# Designing a minibinder against FlgB

The target is the flagellar basal body rod protein FlgB from Oscillospiraceae.

Target sequence: MSILDSVSTELIGKDLDGLWARQQAISDNLANFETPGYQTKSVSFENALKACLPDPAEPDAAQVTDGQRMEAVRSVEPQTAQTKEQKERADGNSVDLEQQEIEMARTALNYSYSLQAMSDTFSRLRTAITGK

Starting binder sequence: DLEELIDKFEENLEEYKELVKKAQKRFKQAKKKGGKPKDLKDFLEVLKKIVKLSQKKNKPLIEEIIGKLEELEEELEE

Predicted starting complex, target first:
């Protein structure tokens, strides 16, 4: 088992995957804001990742091994769904431009934080492996 | 070689942050013009660059850095 096999590193990687999928979905929504019949896509993954974390209020959390937690994290995949609760325009398009811009800004900010966390992780692992 | 990869990753992160700021500026400019489809062209162009940087540069580079770290770990076990 390499030192690259940690729950923290896997969580950051899965978070990046989810945020990456969300960036793509929002870009598709915005590119199609005039496409008749287009339904806005959304991506979810954060609640599934949160469920993999230990809950210090639950005694059973101490009985879950790192291997079990790692398997649960690795099984999380981003889920893309079309939202049907937003108002549709006369052409059937449900894209809300201002909402999607706000979501892209939030997603981009979170992606930047997660990329920085991954960069810091790479630097610490390099030092642990090489002593530099 | 690993140092070069990490440096490139950090450069891409800074480029990503600048593109995000640019996209926000272009969206605000489009809203001042009325927010019509033709006014959003510049914003959508920047957004396309953001997605391309994320998909084509950041993701493969993370995989390459992980691979290099695995190589170095294996070499030190000898």
């Amino acid at each position: 088992m390499s030192i690259l096999d940690s729950v923290s590193t896997e969580l950051i990687g899965k978070d990046l995957d989810g945020l990456w999928a969300r960036q793509q979905a929002i870009s598709d929504n915005l590119a199609n804001f005039e496409t008749p019949g287009y339904q806005t896509k959304s991506v979810s993954f954060e609640n599934a990742l949160k469920a993999c974390l230990p809950d210090p209020a639950e005694p059973d959390a101490a009985q879950v091994t790192d291997g079990q937690r790692m398997e649960a994290v690795r099984s999380v995949e981003p889920q893309t769904a079309q939202t049907k609760e937003q108002k549709e325009r006369a052409d059937g398009n449900s894209v809300d431009l201002e909402q999607q811009e706000i979501e892209m800004a939030r997603t981009a900010l979170n992606y930047s934080y997660s990329l920085q966390a991954m960069s810091d992780t790479f630097s610490r692992l390099r030092t642990a492996i090489t002593g530099k | 070689d690993l140092e070069e990869l990490i440096d490139k990753f950090e450069e891409n992160l800074e480029e990503y942050k600048e593109l995000v700021k640019k996209a926000q500026k272009r969206f605000k400019q489009a809203k001042k013009k009325g927010g019509k489809p033709k006014d959003l062209k510049d914003f959508l162009e920047v957004l396309k660059k953001i997605v391309k940087l994320s998909q084509k540069k950041n993701k493969p580079l993370i995989e390459e850095i992980i691979g290099k770290l695995e190589e170095l770990e294996e070499e030190l076990e000898e």

All structures and binding effects described here come from computer modelling, not from measurement.

## The binder's second helix

The binder's Gln55, in helix 2, hydrogen-bonds to the target's Gln24. Where is Q55D predicted to land relative to the starting design, our first reference?

Far below it. The model cannot place the variant with confidence. Aspartate is shorter and negatively charged, so it may miss the bond and sit poorly near the target's Asp17.

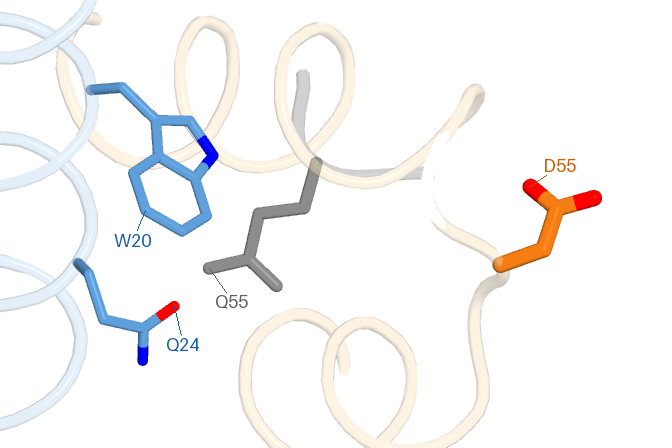
Q55D laid onto the earlier pose near the target's Trp20 and Gln24, with the old side chain gray, the new one orange and target residues blue. The close-ups each come from a single predicted structure, whose polar contacts are dashed; the discussion ignores those that don't recur across predictions.

In helix 1, the binder's Ile6 touches the target's Phe122; in helix 2, Leu69 nestles among the target's Leu4, Phe122, Leu125, Arg126 and Ile129. Is I6L+L69M predicted to bind more tightly than the reference?

No, modelled binding is essentially unchanged. Both swaps keep their partners, and Leu6 also reaches the target's Arg126. These similar hydrophobic side chains probably fill much the same space.

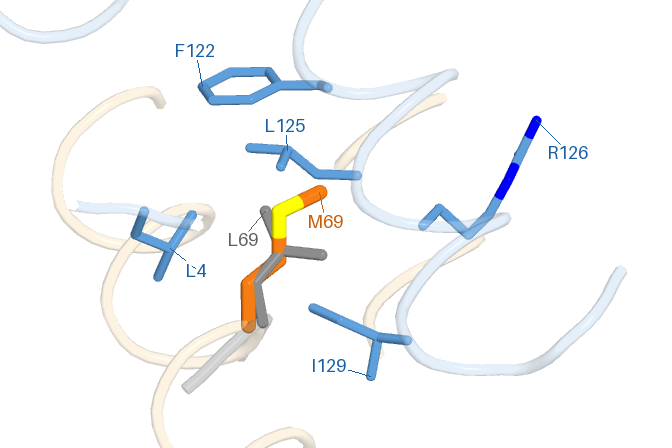
L69M among the target's Leu4, Phe122, Leu125, Arg126 and Ile129.

The binder's Ile66 also rests against the target's Phe122. Would you expect I66L to make a stronger or weaker binder?

Stronger, by prediction, and it becomes the reference. Leu66 keeps that contact. Elsewhere, the binder's Lys59 gains a salt bridge to the target's Asp17, and Ile62 and Leu72 meet the target's Met118 and Ile129, although the Gln55 hydrogen bond is lost. Leucine's different branching may let the helix settle more snugly.

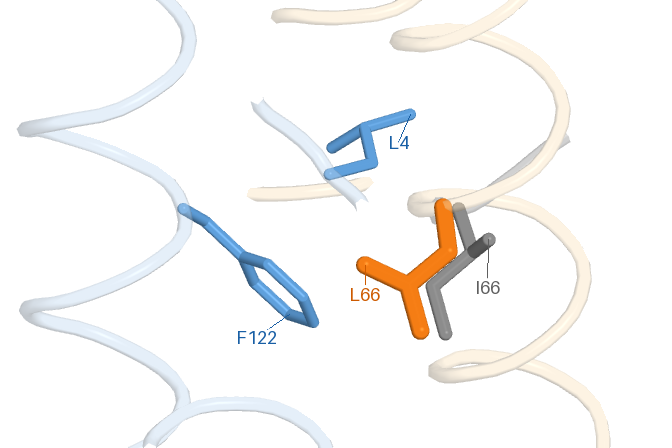
I66L beside the target's Leu4 and Phe122.

The binder's Leu69 occupies the hydrophobic patch around the target's Leu125. Where does L69M alone land against the new reference?

Below it, in the model. Met69 loses the target's Arg126, as does the binder's Leu2. The small chemical change offers no clear explanation, and the cost may depend on the surrounding design.

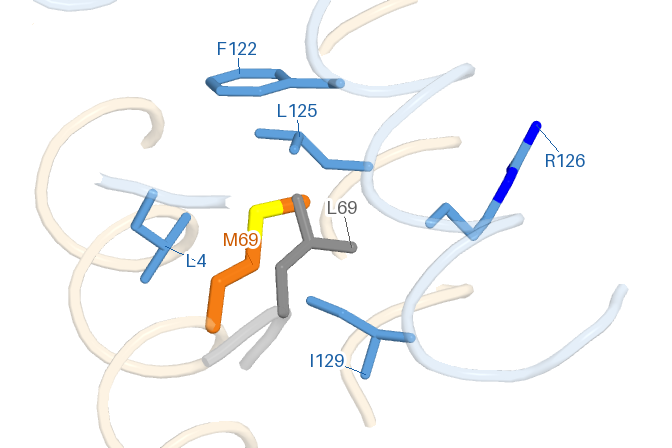
L69M with the target's Leu4, Phe122, Leu125, Arg126 and Ile129.

## The first helix and the outer contacts

The binder's Tyr16, in helix 1, hydrogen-bonds to the target's Gln23 and touches Ala108 and Tyr111. Pro37, in helix 2, meets the target's loop residues Phe33 and Glu34. Does Y16M+P37Y bind more tightly in the model?

No, predicted binding is weaker. Met16 retains only the target's Tyr111, and Tyr37 only Phe33. Losing the ring and hydroxyl at 16 is a plausible cause, but the two swaps cannot be separated.

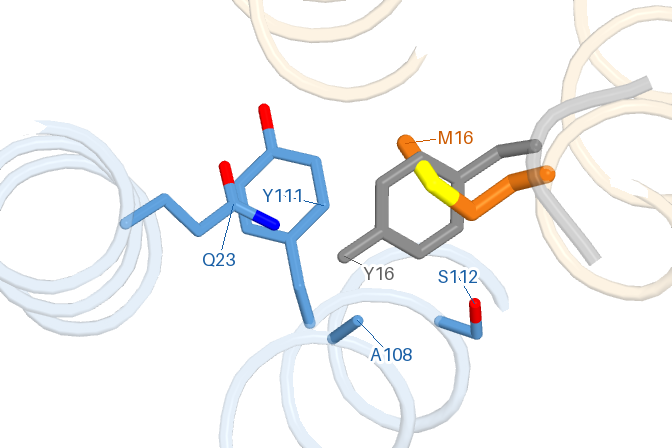
Y16M near the target's Gln23, Ala108, Tyr111 and Ser112.

Near the binder's N-terminus, Glu3 forms a salt bridge with the target's Arg126. Should E3D give a stronger or weaker binder?

Neither; the prediction is comparable. Asp3 keeps the bridge, suggesting that charge matters more here than length.

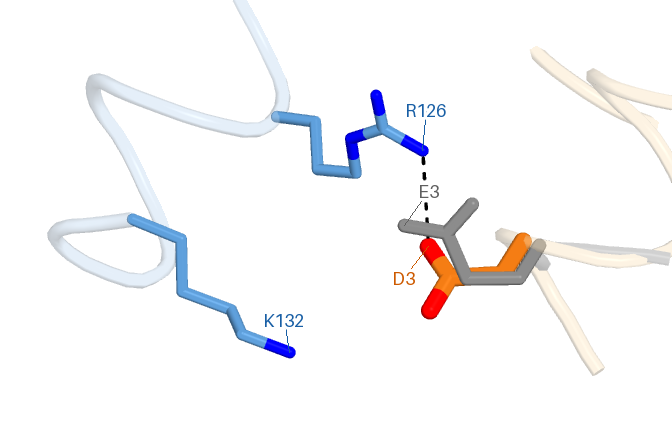
E3D near the target's Arg126 and Lys132.

Late in helix 2, the binder's Leu72 lies against the target's Ile129 and Thr130. Where does the model put L72Y relative to the reference?

Below it. Tyr72 only grazes those residues, and the binder's Leu69 loses the target's Phe122. The ring is probably too bulky to sit where leucine does.

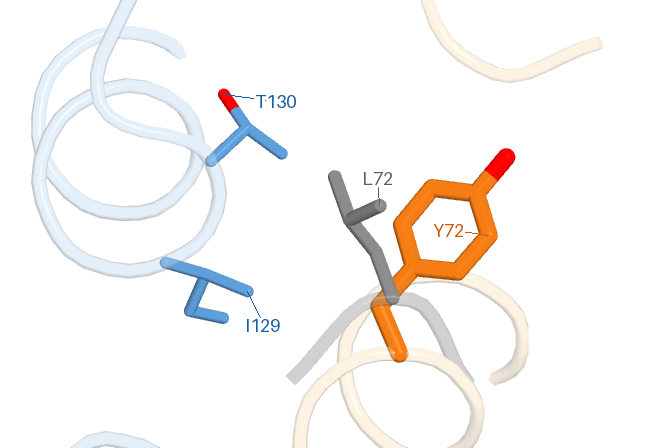
L72Y beside the target's Ile129 and Thr130.

The binder's Gln24, in helix 1, just brushes the target's Glu101 and Ala105. Glu73, in helix 2, hydrogen-bonds to the target's Ser2 and the backbone of Ile3, and touches Ile129. Is Q24L+E73D expected to bind more tightly?

No, predicted binding is far weaker. Leu24 meets the target's Ala105, but Asp73 holds no lasting contact. Aspartate may be too short to reach the target's N-terminus, though this pair alone cannot assign the blame.

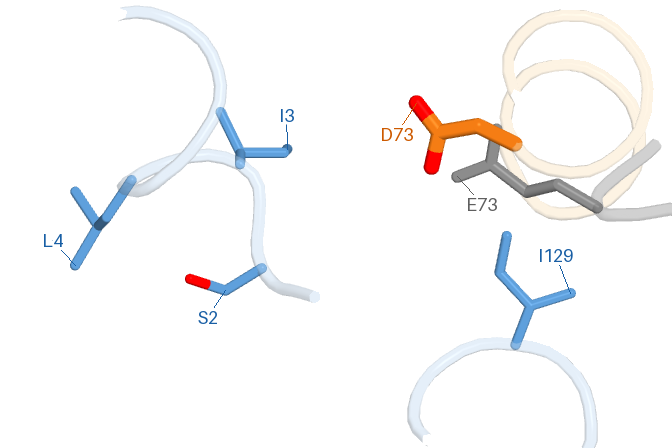
E73D near the target's Ser2, Ile3, Leu4 and Ile129.

Close to the binder's C-terminus, Leu76 touches the target's Ile129 and Thr130. Would L76E be stronger or weaker?

Neither, as modelled. Glu76 still touches the target's Ile129. At this edge, its charged tip can probably stay in water.

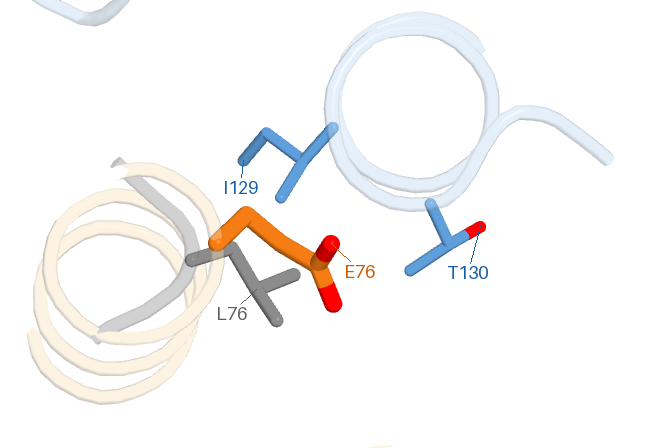
L76E beside the target's Ile129 and Thr130.

## The middle of the interface

The binder's Gln24 has only glancing contact with the target's Glu101 and Ala105. Where does Q24L alone land?

Above the reference in the prediction, so it is carried forward. Leu24 merely skims the target's Ala105 and Leu109, but the pose shifts. The binder's Tyr16 trades its hydrogen bond with the target's Gln23 for one to the backbone of Ala108, and Lys17 bonds to the target's Gln116. The gain may come from this repositioning. The result also points to E73D as the harmful swap in the earlier pair.

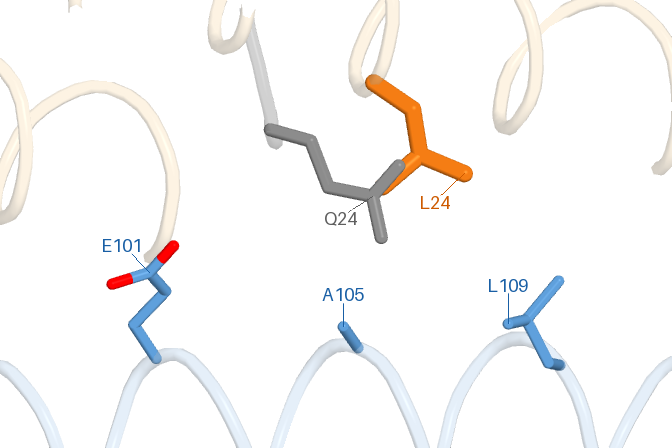
Q24L near the target's Glu101, Ala105 and Leu109.

The binder's Val20, in helix 1, touches the target's Ala108, while Leu47, in helix 2, touches both Met104 and Ala108. Does V20K+L47Y bind more tightly?

No, the model predicts weaker binding. In a shifted pose, Lys20 keeps its contact and hydrogen-bonds to the target's Ser112, while Tyr47 spreads over the target's Gln23, Ile26, Ser27 and Met104. The cost of partly burying a lysine may outweigh these new contacts.

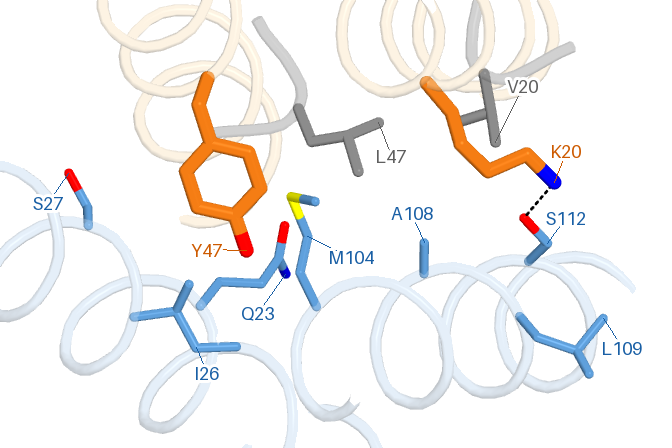
L47Y and V20K with the target's Gln23, Ile26, Ser27, Met104, Ala108 and Ser112.

The binder's Leu47 rests on the target's Met104 and Ala108, and Ser54, further along helix 2, scarcely reaches the target's Tyr111 and Leu115. Would you call L47Y+S54H stronger or weaker?

Stronger, in the prediction, and both swaps enter the reference. The pose shifts, with Tyr47 covering the same residues as in the last trial. His54 fits against the target's Leu16, Trp20 and Tyr111 and hydrogen-bonds to Asp17 and Tyr111. The rings appear to fill space that smaller residues left open, though neither swap is tested alone. The result also casts suspicion on V20K in the previous pair.

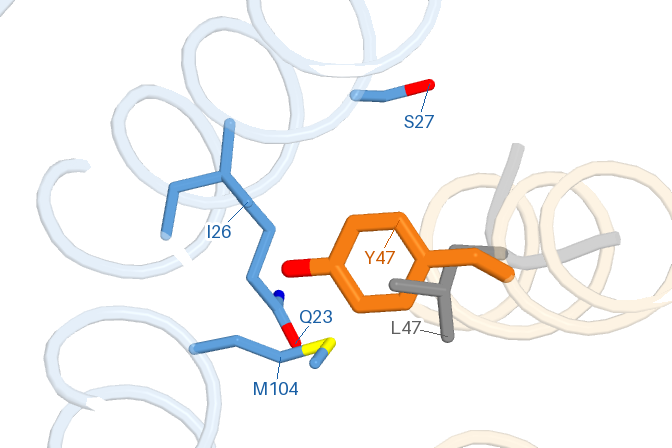
L47Y by the target's Gln23, Ile26, Ser27 and Met104, with the old binder laid onto the new pose.

## From the Phe122 patch toward the Phe33 loop

In this reference, the binder's Leu69 still contacts the target's Leu4, Phe122, Leu125, Arg126 and Ile129. Where does L69M land now?

On par, by prediction. Met69 keeps all these partners. Methionine seems to fit in some settings without offering an advantage.

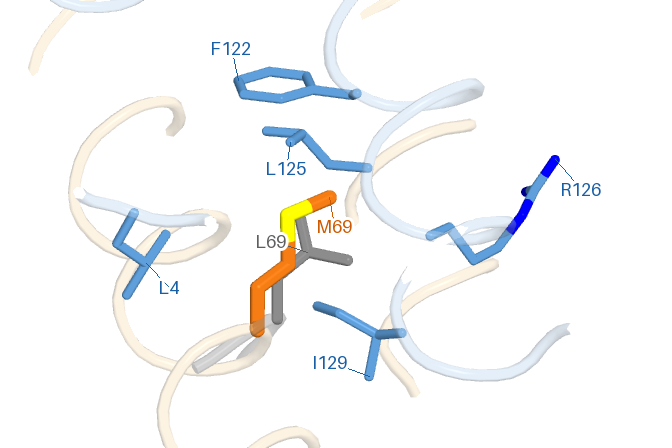
L69M amid the target's Leu4, Phe122, Leu125, Arg126 and Ile129.

The binder's Gly67, in helix 2, has no regular partner on the target, while Leu69 sits in that same patch. Does G67E+L69M bind more tightly?

No, computed binding is essentially unchanged. Glu67 also stays clear of the target, and Met69 preserves leucine's contacts. Glutamate generally suits helices better than glycine, but no benefit shows here.

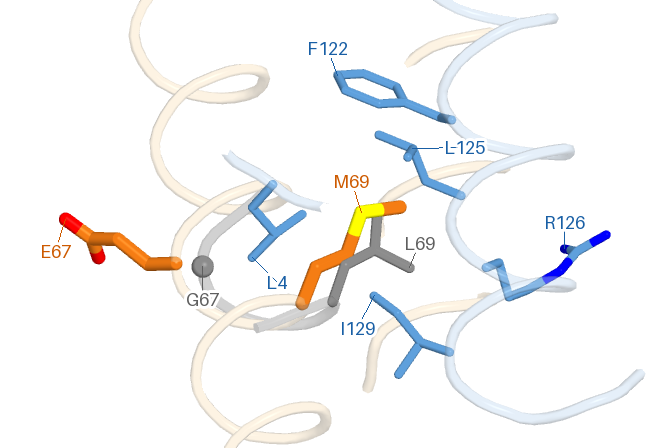
L69M and G67E, with the target's Leu4, Phe122, Leu125, Arg126 and Ile129.

Midway along helix 2, the binder's Val51 touches the target's Gln23 and Gln24, and its backbone hydrogen-bonds to Trp20. The binder's Glu73 bonds to the target's Ser2 and touches Ile129. Is V51K+E73I stronger or weaker?

Far weaker, the model predicts. Lys51 touches the target's Trp20 and Gln24 but loses the backbone bond and Gln23. Ile73 meets the target's Ile3 and Ile129, yet its side chain cannot hydrogen-bond to Ser2. Either loss could contribute.

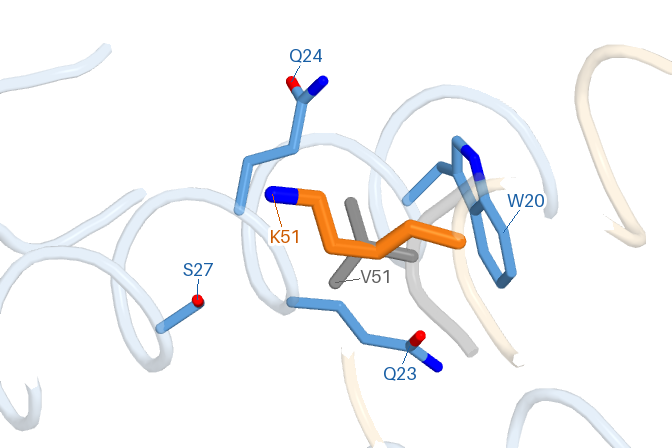
V51K near the target's Trp20, Gln23, Gln24 and Ser27.

Back in helix 1, the binder's Ile6 leans on the target's Phe122. Where does I6L alone land?

Level with the reference, as modelled. Leu6 keeps that contact and adds the target's Arg126, so either hydrophobic shape seems adequate.

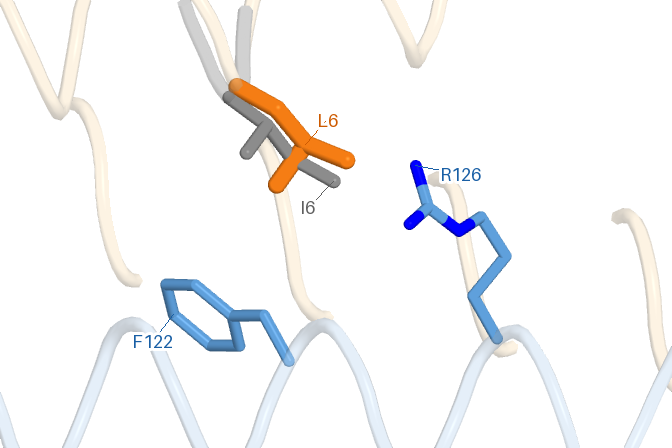
I6L beside the target's Phe122 and Arg126.

The binder's Val51 sits by the target's Trp20, Gln23 and Gln24. Does V51K alone bind more tightly?

No, predicted binding is weaker. Lys51 keeps the backbone bond and adds a hydrogen bond to the target's Ser27, but again loses Gln23. Compact valine probably fits better. The drop is smaller than with the pair, suggesting that E73I did harm too.

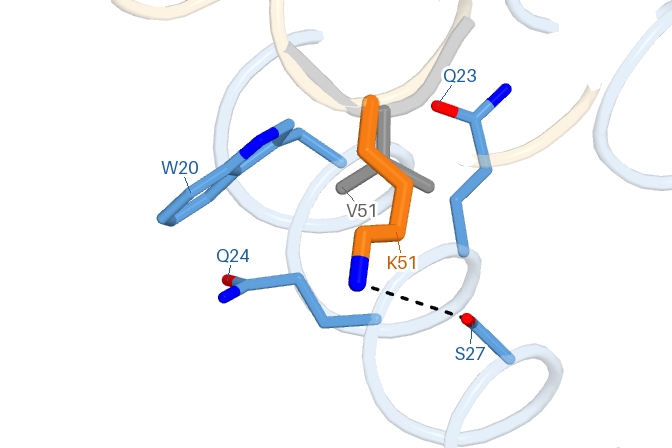
V51K with the target's Trp20, Gln23, Gln24 and Ser27.

The binder's His54 lies against the target's Leu16, Trp20 and Tyr111, with hydrogen bonds to Asp17 and Tyr111. Would H54R be stronger or weaker?

Far weaker by prediction, with no reliable bound arrangement emerging. Arginine might seem a natural partner for the target's Asp17, but it is probably too long for a site that accepts serine or histidine.

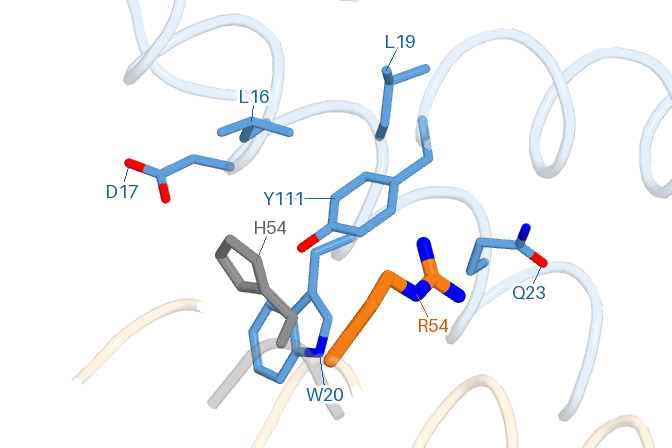
H54R near the target's Leu16, Asp17, Trp20 and Tyr111.

Early in helix 2, the binder's Leu40 touches the target's Phe33. Where does L40I land?

On par in the model, so the reference stays. Ile40 keeps that contact and adds the target's Leu30, suggesting that either branching pattern serves.

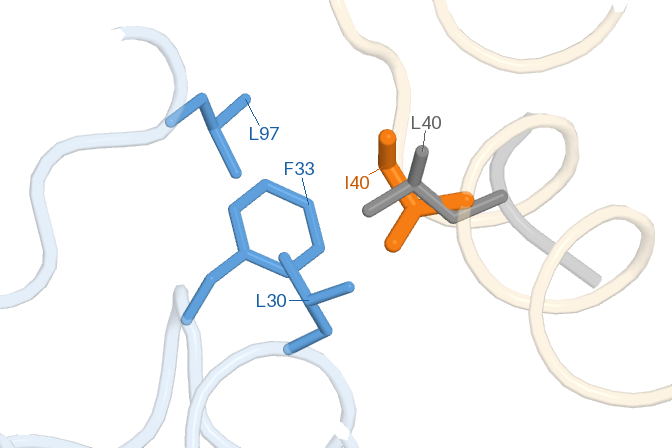
L40I near the target's Leu30, Phe33 and Leu97.

## What FlgB wants from a binder

The best design carries Q24L+L47Y+S54H+I66L. It is predicted to bind far better than the start, with a confidently modelled interface.

Final binder sequence: DLEELIDKFEENLEEYKELVKKALKRFKQAKKKGGKPKDLKDFLEVYKKIVKLHQKKNKPLIEEILGKLEELEEELEE

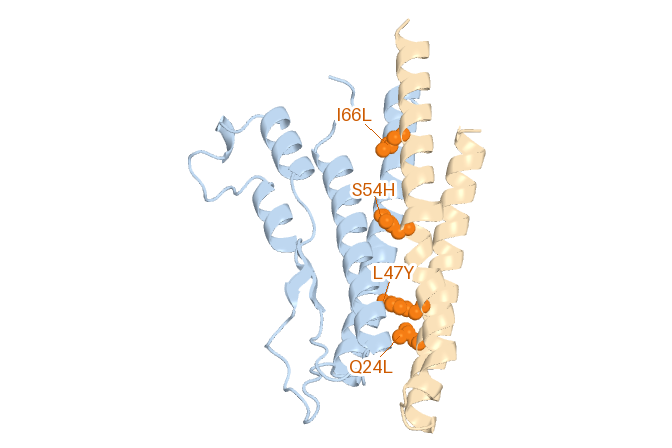
The final complex, with the target pale blue, the binder pale orange and side chains that differ from the start as orange spheres.

The predictions favor aliphatic side chains over the target's hydrophobic patch around Phe122 and Ile129: leucine at binder positions 66, 69 and 72, and leucine or isoleucine at 6. In the middle, they favor binder rings that also carry polar groups, with Tyr47 and His54 together and Tyr16 retained, facing the target's Trp20, Gln23 and Tyr111. Compact valines at binder positions 20 and 51 and leucine at 24 complete this region.

At the edges, they favor a long hydrogen-bonding glutamate at binder position 73 for the target's Ser2, while either acid at 3 serves the target's Arg126. Binder positions 40, 67 and 76 tolerate the swaps tried.

The predictions argue against aspartate at binder position 55, arginine at 54, lysine at 51 and tyrosine at 72. On evidence from paired swaps, they also disfavor lysine at 20 and aspartate or isoleucine at 73.